# Substitutions in a nanobody against a Lysinibacillus DUF2004 protein

The target is a DUF2004 domain-containing protein from an unclassified Lysinibacillus: MIPLKNYQFHTSLFGELDVPVDKGLFKNFTITLAGKEIETSLDIFDGILNDDNQAIVQKFLEHIPEMYQKAKSTLFANCHTDSVIAYFIQYVTEVIDEDEDYQKYLLETLSMVAVEEITNEALIDVLEPRCIRISANQLHQLDCVFDFSLDENYSDELLVVYFDENFEVYSISHES

The starting nanobody, numbered sequentially along its chain: EVQLVESGGGLVQAGGSLRLSCVASGIKIKYKRMAWYRQPPGNERDWVATIYRDDTDYADSVKGRFTVSRDNAKNTLYLQMNSLEPEDTATYYCWDRRNKIWGQGTLVTVSS

This is the structural model for those sequences.
Amino acid sequence: MIPLKNYQFHTSLFGELDVPVDKGLFKNFTITLAGKEIETSLDIFDGILNDDNQAIVQKFLEHIPEMYQKAKSTLFANCHTDSVIAYFIQYVTEVIDEDEDYQKYLLETLSMVAVEEITNEALIDVLEPRCIRISANQLHQLDCVFDFSLDENYSDELLVVYFDENFEVYSISHES
Amino acid sequence: EVQLVESGGGLVQAGGSLRLSCVASGIKIKYKRMAWYRQPPGNERDWVATIYRDDTDYADSVKGRFTVSRDNAKNTLYLQMNSLEPEDTATYYCWDRRNKIWGQGTLVTVSS
């Protein structure tokens, strides 16, 4: 008989989690980050779980605030040169041109009066994290993934930032 | 609050047609990825069709018979179902993937 196993996690972002391992590590919960509640999930199948992975997950959870800041600064620094970020901004610009309600919403969000004032930096600055996932990639390596958007009601466009086990950005994608 | 309300279901003979509607509030469907799913009696929900901007995609079982579309001014998603078969009998749901919101569903019954 194999003993049941629970993984315990603790941070100031959520306090305590006690998660039973049953065919994997699966948990949905909410954290508070910069005054906002963010949906967060663990989604790791049992084929790669071990004590090293539990420690890596704990470290990801502890470093969420630092990874959040690094994600924003990476997007900001690359918003003129990275083709993925450029495609995200192009989609936003096209919607602004086609939809007066969206244009009004964005100008109000940015505290601007004219579309010509909108810069790549301004759009990146107001991006909000929508969810955070700690999971395994196709190579069975753990990652931490941040979804960012400007608005959930006018657009489905996301900028997605992927962190490796060293808390470094390894991929950025545009998803719709 | 996002709300999706389906309508247009009913009883129809095999070979017939039906158009379902999904009226959305709290979102603008023009730029959102919207989908139709169906749940046959006693079974899981199955994907039927997706629309995003001008792109549509369909499950193999409905290709050529079903058409997803929308009216942006009415904020309404449609599913035109032609050449209906008894196997199409199900409760049909519209779905906003990003917000993870389902409608209440509308029942379609196809009699032989």
């Amino acid at each position: 008989m194999i003993p049941l196993k629970n993984y315990q996690f603790h941070t100031s972002l959520f306090g305590e989690l006690d998660v039973p391992v049953d065919k994997g590590l699966f948990k949905n919960f909410t954290i508070t980050l910069a005054g906002k509640e963010i949906e967060t999930s663990l989604d790791i199948f049992d084929g790669i779980l071990n004590d090293d992975n539990q420690a890596i997950v704990q470290k990801f959870l502890e470093h969420i605030p630092e990874m959040y800041q690094k994600a924003k600064s990476t997007l900001f620094a690359n918003c003129h040169t990275d083709s993925v970020i450029a495609y995200f901004i192009q989609y936003v610009t096209e919607v602004i041109d086609e939809d007066e309600d969206y244009q009004k919403y964005l100008l109000e969000t940015l505290s601007m009066v004219a579309v010509e004032e909108i810069t790549n930096e301004a759009l990146i600055d107001v991006l909000e994290p929508r969810c955070i996932r700690i999971s395994a990639n196709q190579l069975h390596q753990l990652d931490c993934v941040f979804d960012f958007s400007l608005d959930e009601n006018y657009s489905d466009e996301l900028l997605v930032v992927y962190f490796d086990e060293n808390f470094e950005v390894y991929s950025i994608s545009h998803e719709s | 609050e996002v709300q999706l309300v389906e309508s247009g279901g009913g009883l129809v003979q095999a070979g017939g047609s039906l158009r379902l509607s999904c009226v959305a509030s709290g979102i603008k469907i023009k730029y959102k990825r919207m989908a139709w799913y169906r749940q046959p009696p006693g079974n899981e929900r199955d994907w039927v069709a997706t629309i995003y901007r001008d792109d549509t995609d369909y499950a193999d079982s409905v290709k050529g018979r079903f058409t997803v579309s929308r009216d942006n001014a009415k904020n309404t998603l449609y599913l035109q179902m032609n050449s209906l078969e008894p196997e199409d009998t199900a409760t049909y749901y519209c779905w906003d993937r990003r917000n993870k919101i389902w409608g209440q569903g509308t029942l379609v019954t196809v009699s032989s």

All structures and binding effects described here are computed predictions, not measurements.

## I27H

With I27H in the binder's CDR1, binding drops, per the model. The isoleucine rests against target N153, whereas the histidine design cannot be placed reliably on the target. A polar ring may be a poor replacement for a branched hydrophobic side chain here. The starting sequence remains the working design.

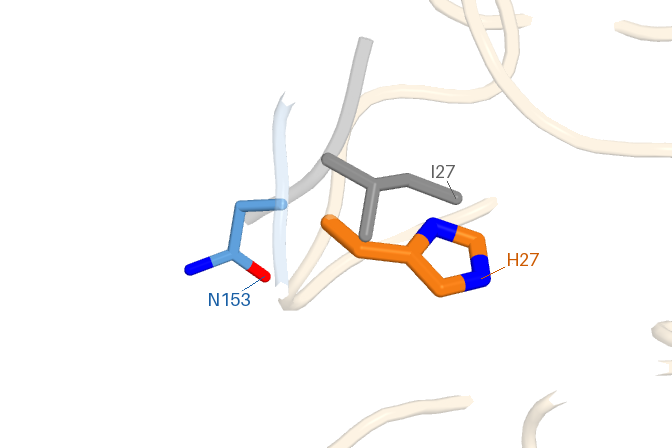
Binder substitution I27H beside target N153, with the old side chain gray, the new one orange and the target blue. Dashes in these pictures mark polar contacts in a single prediction; the description keeps to bonds found in a majority of the models.

## R33Y

After R33Y, also in CDR1, the binder is predicted to bind more loosely. R33 hydrogen-bonds through its backbone to target D156 and also bonds to the main chain of target S176. Tyrosine gives no dependable binding geometry, perhaps because a rigid, neutral ring suits this acidic loop less well. R33 stays.

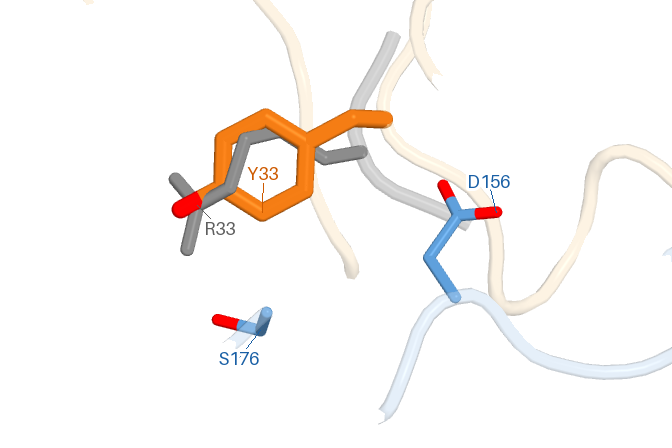
Binder substitution R33Y with target D156 and S176.

## G26A

G26A appears to boost binding in the prediction. Glycine and alanine at this CDR1 position both only graze target N153, so the contacts do not explain the gain. A26 enters the working design.

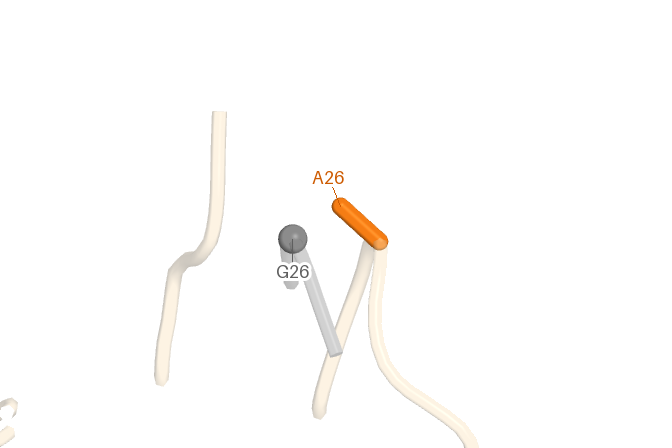
Binder substitution G26A, with no target residue near enough to draw.

## R98N

With R98N in CDR3, modelled binding falls sharply. The arginine lies against target E152, D156 and L158 and hydrogen-bonds to the D156 backbone. The asparagine design has no trustworthy placement. A short, neutral side chain probably cannot span this patch or complement its charge, and R98 is retained.

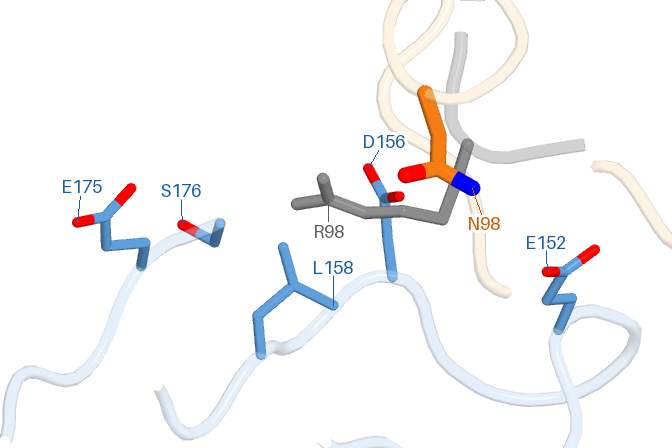
Binder substitution R98N with target E152, D156, L158, E175 and S176.

## Y52R

After Y52R in CDR2, the binder is expected to hold less tightly. The tyrosine hydrogen-bonds to target E157 and leans on target S176. Arginine might seem a natural partner for that glutamate, but the complex becomes uncertain, suggesting that positive charge does not help everywhere. Y52 stays.

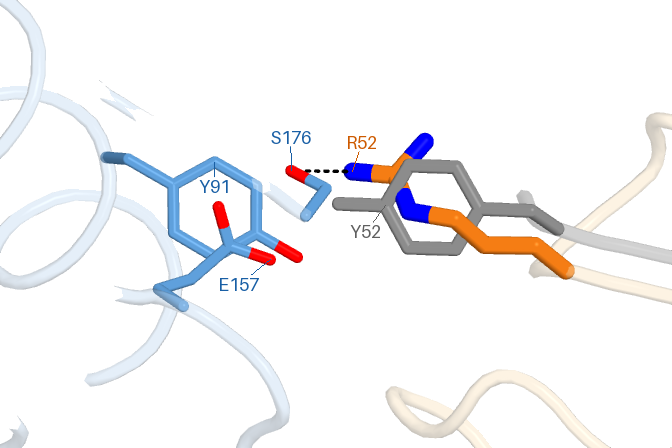
Binder substitution Y52R with target Y91, E157 and S176.

## N99R

N99R in CDR3 appears to strengthen predicted binding. Arginine preserves the asparagine's hydrogen bond to target N153 and also reaches target E152, while binder K32 gains contact with target S155. Extra length and a positive charge near a glutamate plausibly account for the gain. The working design now carries A26 and R99.

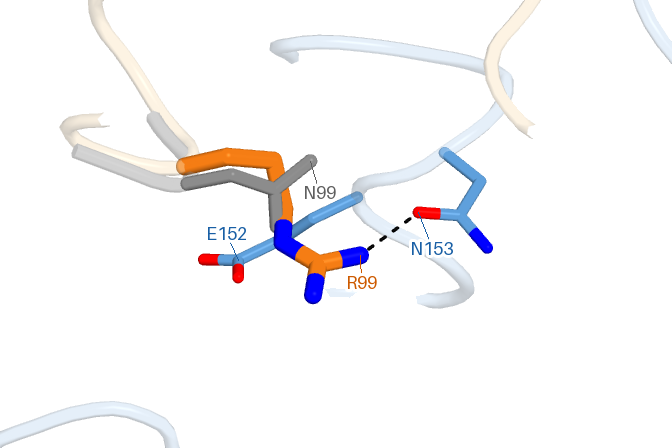
Binder substitution N99R with target E152 and N153.

## Y31F

With Y31F in CDR1, binding rises, per the model. The tyrosine sits against E94 and V95 of a target helix and hydrogen-bonds to E98. Phenylalanine gives up that bond and lies against all of these residues, while binder A26 loses a backbone hydrogen bond to target N153. I infer that the ring's fit matters more than the hydroxyl. F31 is carried forward.

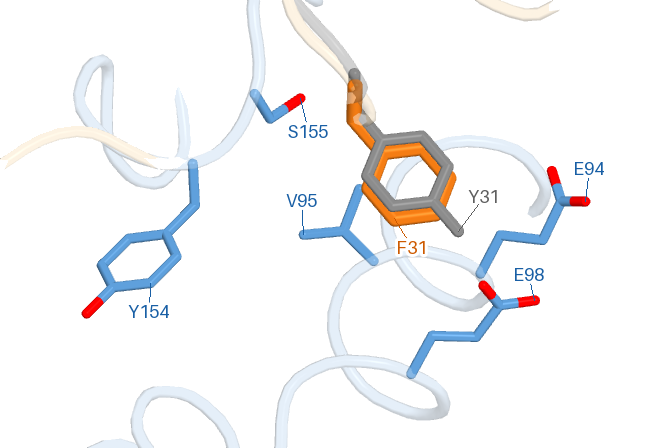
Binder substitution Y31F with target E94, V95, E98, Y154 and S155.

## A26G/R99K

After A26G/R99K, the binder is predicted to bind tighter. Its restored glycine skims target N153 as alanine did, and the lysine keeps the arginine's contact with target E152 and hydrogen bond to N153. The contacts offer no explanation, and neither substitution can be credited alone. The working design is now the starting sequence with Y31F/N99K.

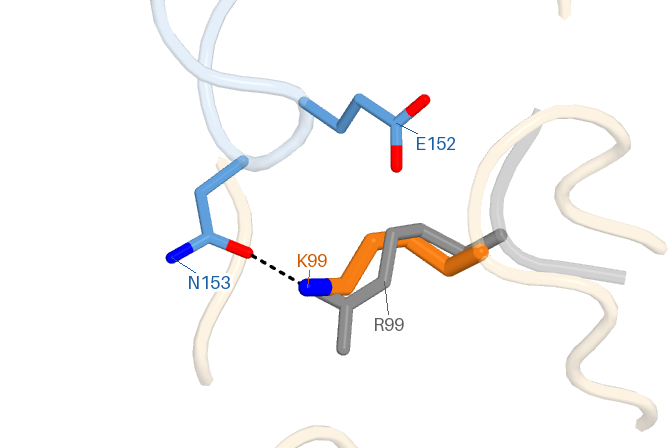
The binder's R99K substitution with target E152 and N153.

## D96G

D96G in CDR3 appears to compromise predicted binding severely. The aspartate sits near target D156, an apparent repulsion, and glycine makes no lasting target contact. Elsewhere, binder F31 gains contact with target S155 and a main-chain bond to D156, and binder R53 pairs with target E157. However, binder K32 loses target Y154 and binder R98 loses target E152. The aspartate may organize the basic residues around it, or glycine may loosen the loop. D96 stays.

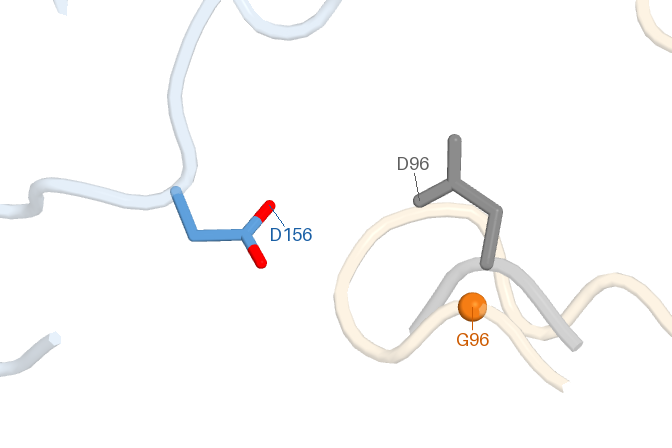
Binder substitution D96G with target D156.

## I27Y/K99S

With I27Y/K99S, modelled binding drops steeply. Tyrosine only brushes target N153, where isoleucine sat snugly, and serine trades the lysine's contacts for a hydrogen bond to the target E152 backbone. Binder K28 loses its salt bridge to target D101, its main-chain bond to N153 and its contact with Y154. Binder R53 gains a salt bridge to target E157. CDR1 seems to lose part of its grip, though either substitution could be responsible, and neither is kept.

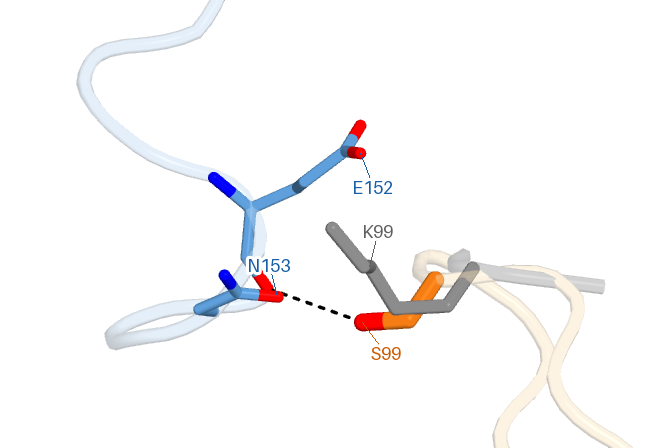
The binder's K99S substitution with target E152 and N153.

## F31Y

After F31Y, the binder is expected to bind more loosely. The restored hydroxyl bonds to target E98 again, but the ring now rests on target V95 and D99 instead of E94, V95 and E98. A new salt bridge from binder K100 to target E39 does not compensate. This agrees with the earlier comparison, and F31 remains.

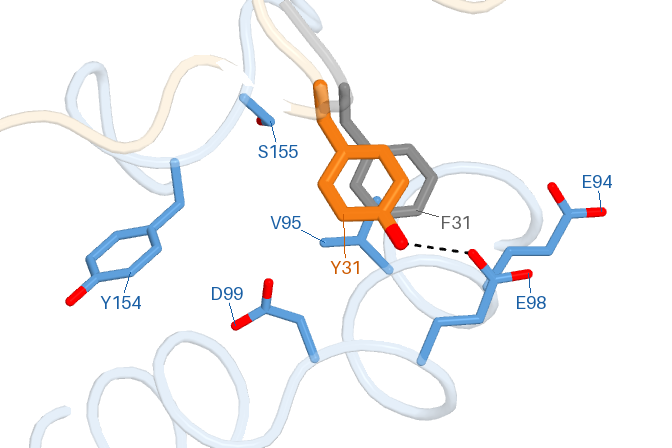
Binder substitution F31Y with target E94, V95, E98, D99, Y154 and S155.

## Y52M

Y52M appears to be about neutral for predicted binding. Methionine lacks the hydrogen bond to target E157 and makes only glancing contact with it and S176, while binder K100 pairs with target E39. The tyrosine's bond therefore looks dispensable, and arginine's poorer showing may reflect its charge or shape. The working design keeps Y52.

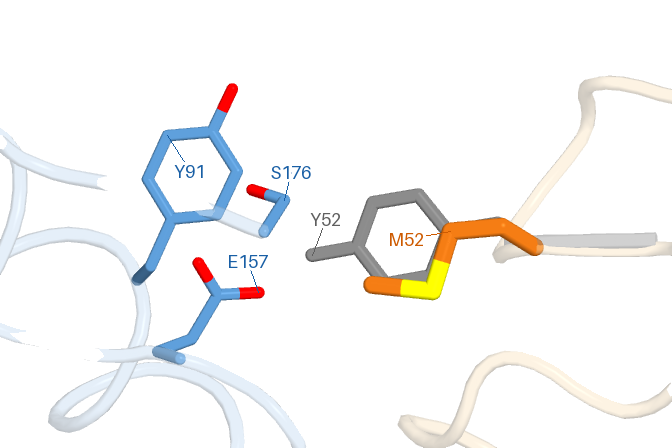
Binder substitution Y52M with target Y91, E157 and S176.

## F31R/R53Y

With F31R/R53Y, binding declines, per the model. Binder R31 forms salt bridges with target E98 and D99, touches V95 and S155, and makes a main-chain bond to D156, but lacks the ring's contact with E94. In CDR2, R53 lies against target Y91, bonds to its backbone and pairs with E94, whereas tyrosine offers only a hydrogen bond to Y91.

Binder K30 also loses its salt bridge to target E98, and binder K32 its contact with target Y154. The new ion pairs seem not to repay these losses, though the substitutions cannot be judged separately. Both are dropped.

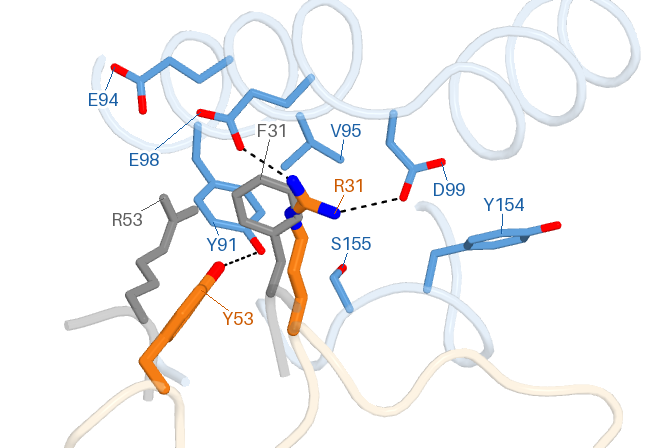
Binder substitutions F31R/R53Y with target Y91, E94, V95, E98, D99, Y154 and S155.

## F31L

After F31L, the binder is predicted to bind far more loosely. Leucine keeps target V95 but meets D99 and S155 instead of E94 and E98. Binder K30 switches its salt bridge from target E98 to D99, binder R53 loses target E94, and binder R98 loses target E152, although binder K100 gains target E39. Hydrophobicity alone seems insufficient, and the flat phenyl ring may set the register against the helix. F31 stays.

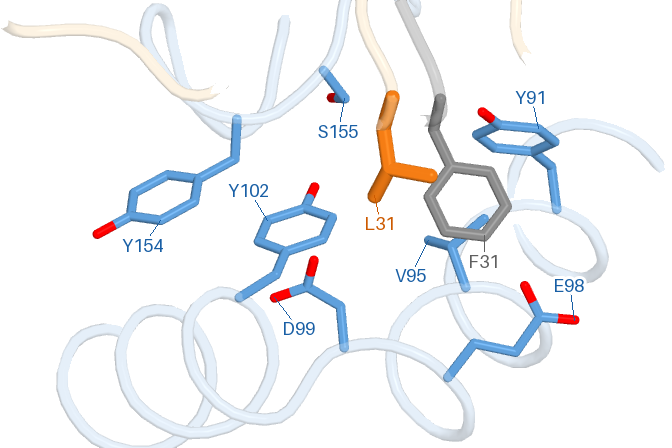
Binder substitution F31L with target Y91, V95, E98, D99, Y102, Y154 and S155.

## R98A

R98A appears to weaken predicted binding greatly. Alanine still touches target E152 but loses D156, including the backbone hydrogen bond, and L158. A salt bridge gained between binder R53 and target E157 does not make up for this. As with asparagine, the position seems to need arginine's reach and charge, so R98 is kept.

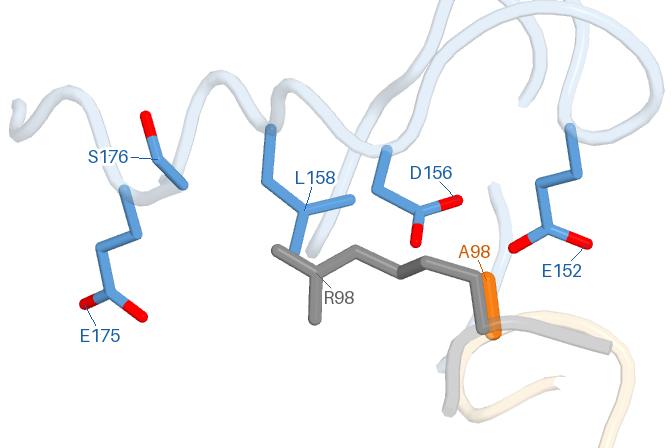
Binder substitution R98A with target E152, D156, L158, E175 and S176.

## K32R

With K32R in CDR1, computed binding drops heavily. The lysine runs along target Y154, S155 and D156, forms a salt bridge with D156 and hydrogen-bonds to the E152 backbone. Arginine preserves the charge, yet the model finds no reliable arrangement for the complex. Its broad guanidinium group may not fit where a compact amine does. K32 stays.

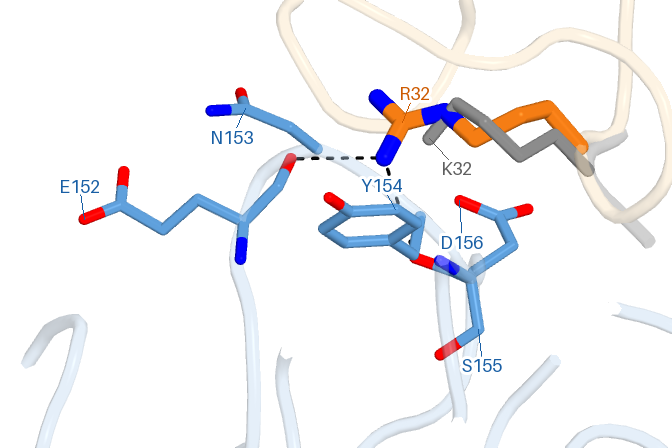
Binder substitution K32R with target E152, N153, Y154, S155 and D156.

## K32R/R33Q

After K32R/R33Q, the binder is expected to bind much more weakly. In the working design, K32 engages the target's E152 to D156 loop and R33 adds a backbone bond to D156. With both replaced, the placement is again uncertain. K32R alone already causes a large predicted loss, so glutamine offers no evident rescue and its own effect is unclear. Neither is adopted.

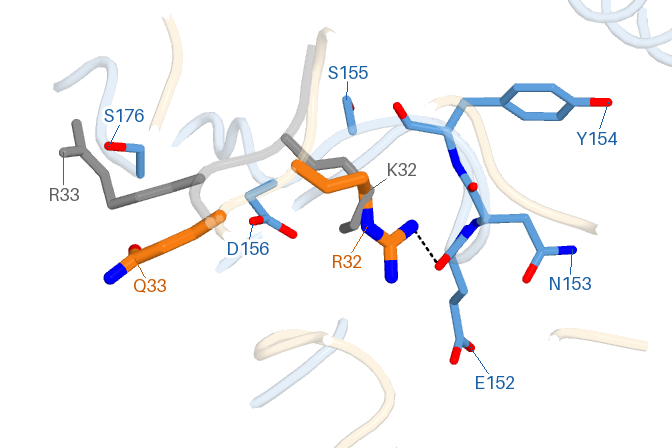
Binder substitutions K32R/R33Q with target E152, N153, Y154, S155, D156 and S176.

## The resulting design

The best design is the starting sequence with Y31F/N99K: EVQLVESGGGLVQAGGSLRLSCVASGIKIKFKRMAWYRQPPGNERDWVATIYRDDTDYADSVKGRFTVSRDNAKNTLYLQMNSLEPEDTATYYCWDRRKKIWGQGTLVTVSS

It is predicted to bind far better than the starting nanobody, with a confidently modelled interface.

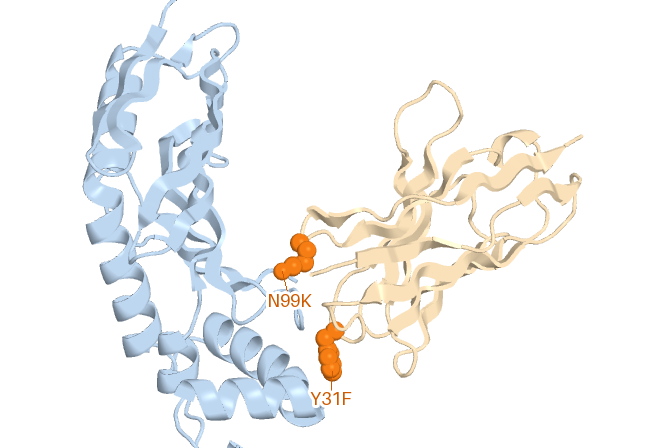
The whole final complex, with the target pale blue, the binder pale orange and the side chains that differ from the start as orange spheres.

## What this target wants from a binder

The predictions favor a basic binder that spans the target's acidic helical face and its loop from E152 to E157. On the helix, they favor phenylalanine at binder position 31 over tyrosine or leucine. Around that ring, binder K28 pairs with target D99 and D101, binder K30 with target E98, and binder R53 with target E94, although none of these was tested alone.

At the loop, the preferred binder residues are lysine at 32, arginine at 98, and a long basic side chain at 99 that reaches target E152 and N153. The models also favor keeping binder I27, R33 and D96, despite the like charge beside that aspartate. Binder position 52 tolerates tyrosine or methionine, and position 26 shows no settled preference between glycine and alanine.

The predictions argue against shortening binder R98, exchanging K32 for arginine, or placing arginine at 52. New salt bridges appear in several designs predicted to bind more weakly, so an added ion pair is a poor guide when it comes at the cost of the existing fit.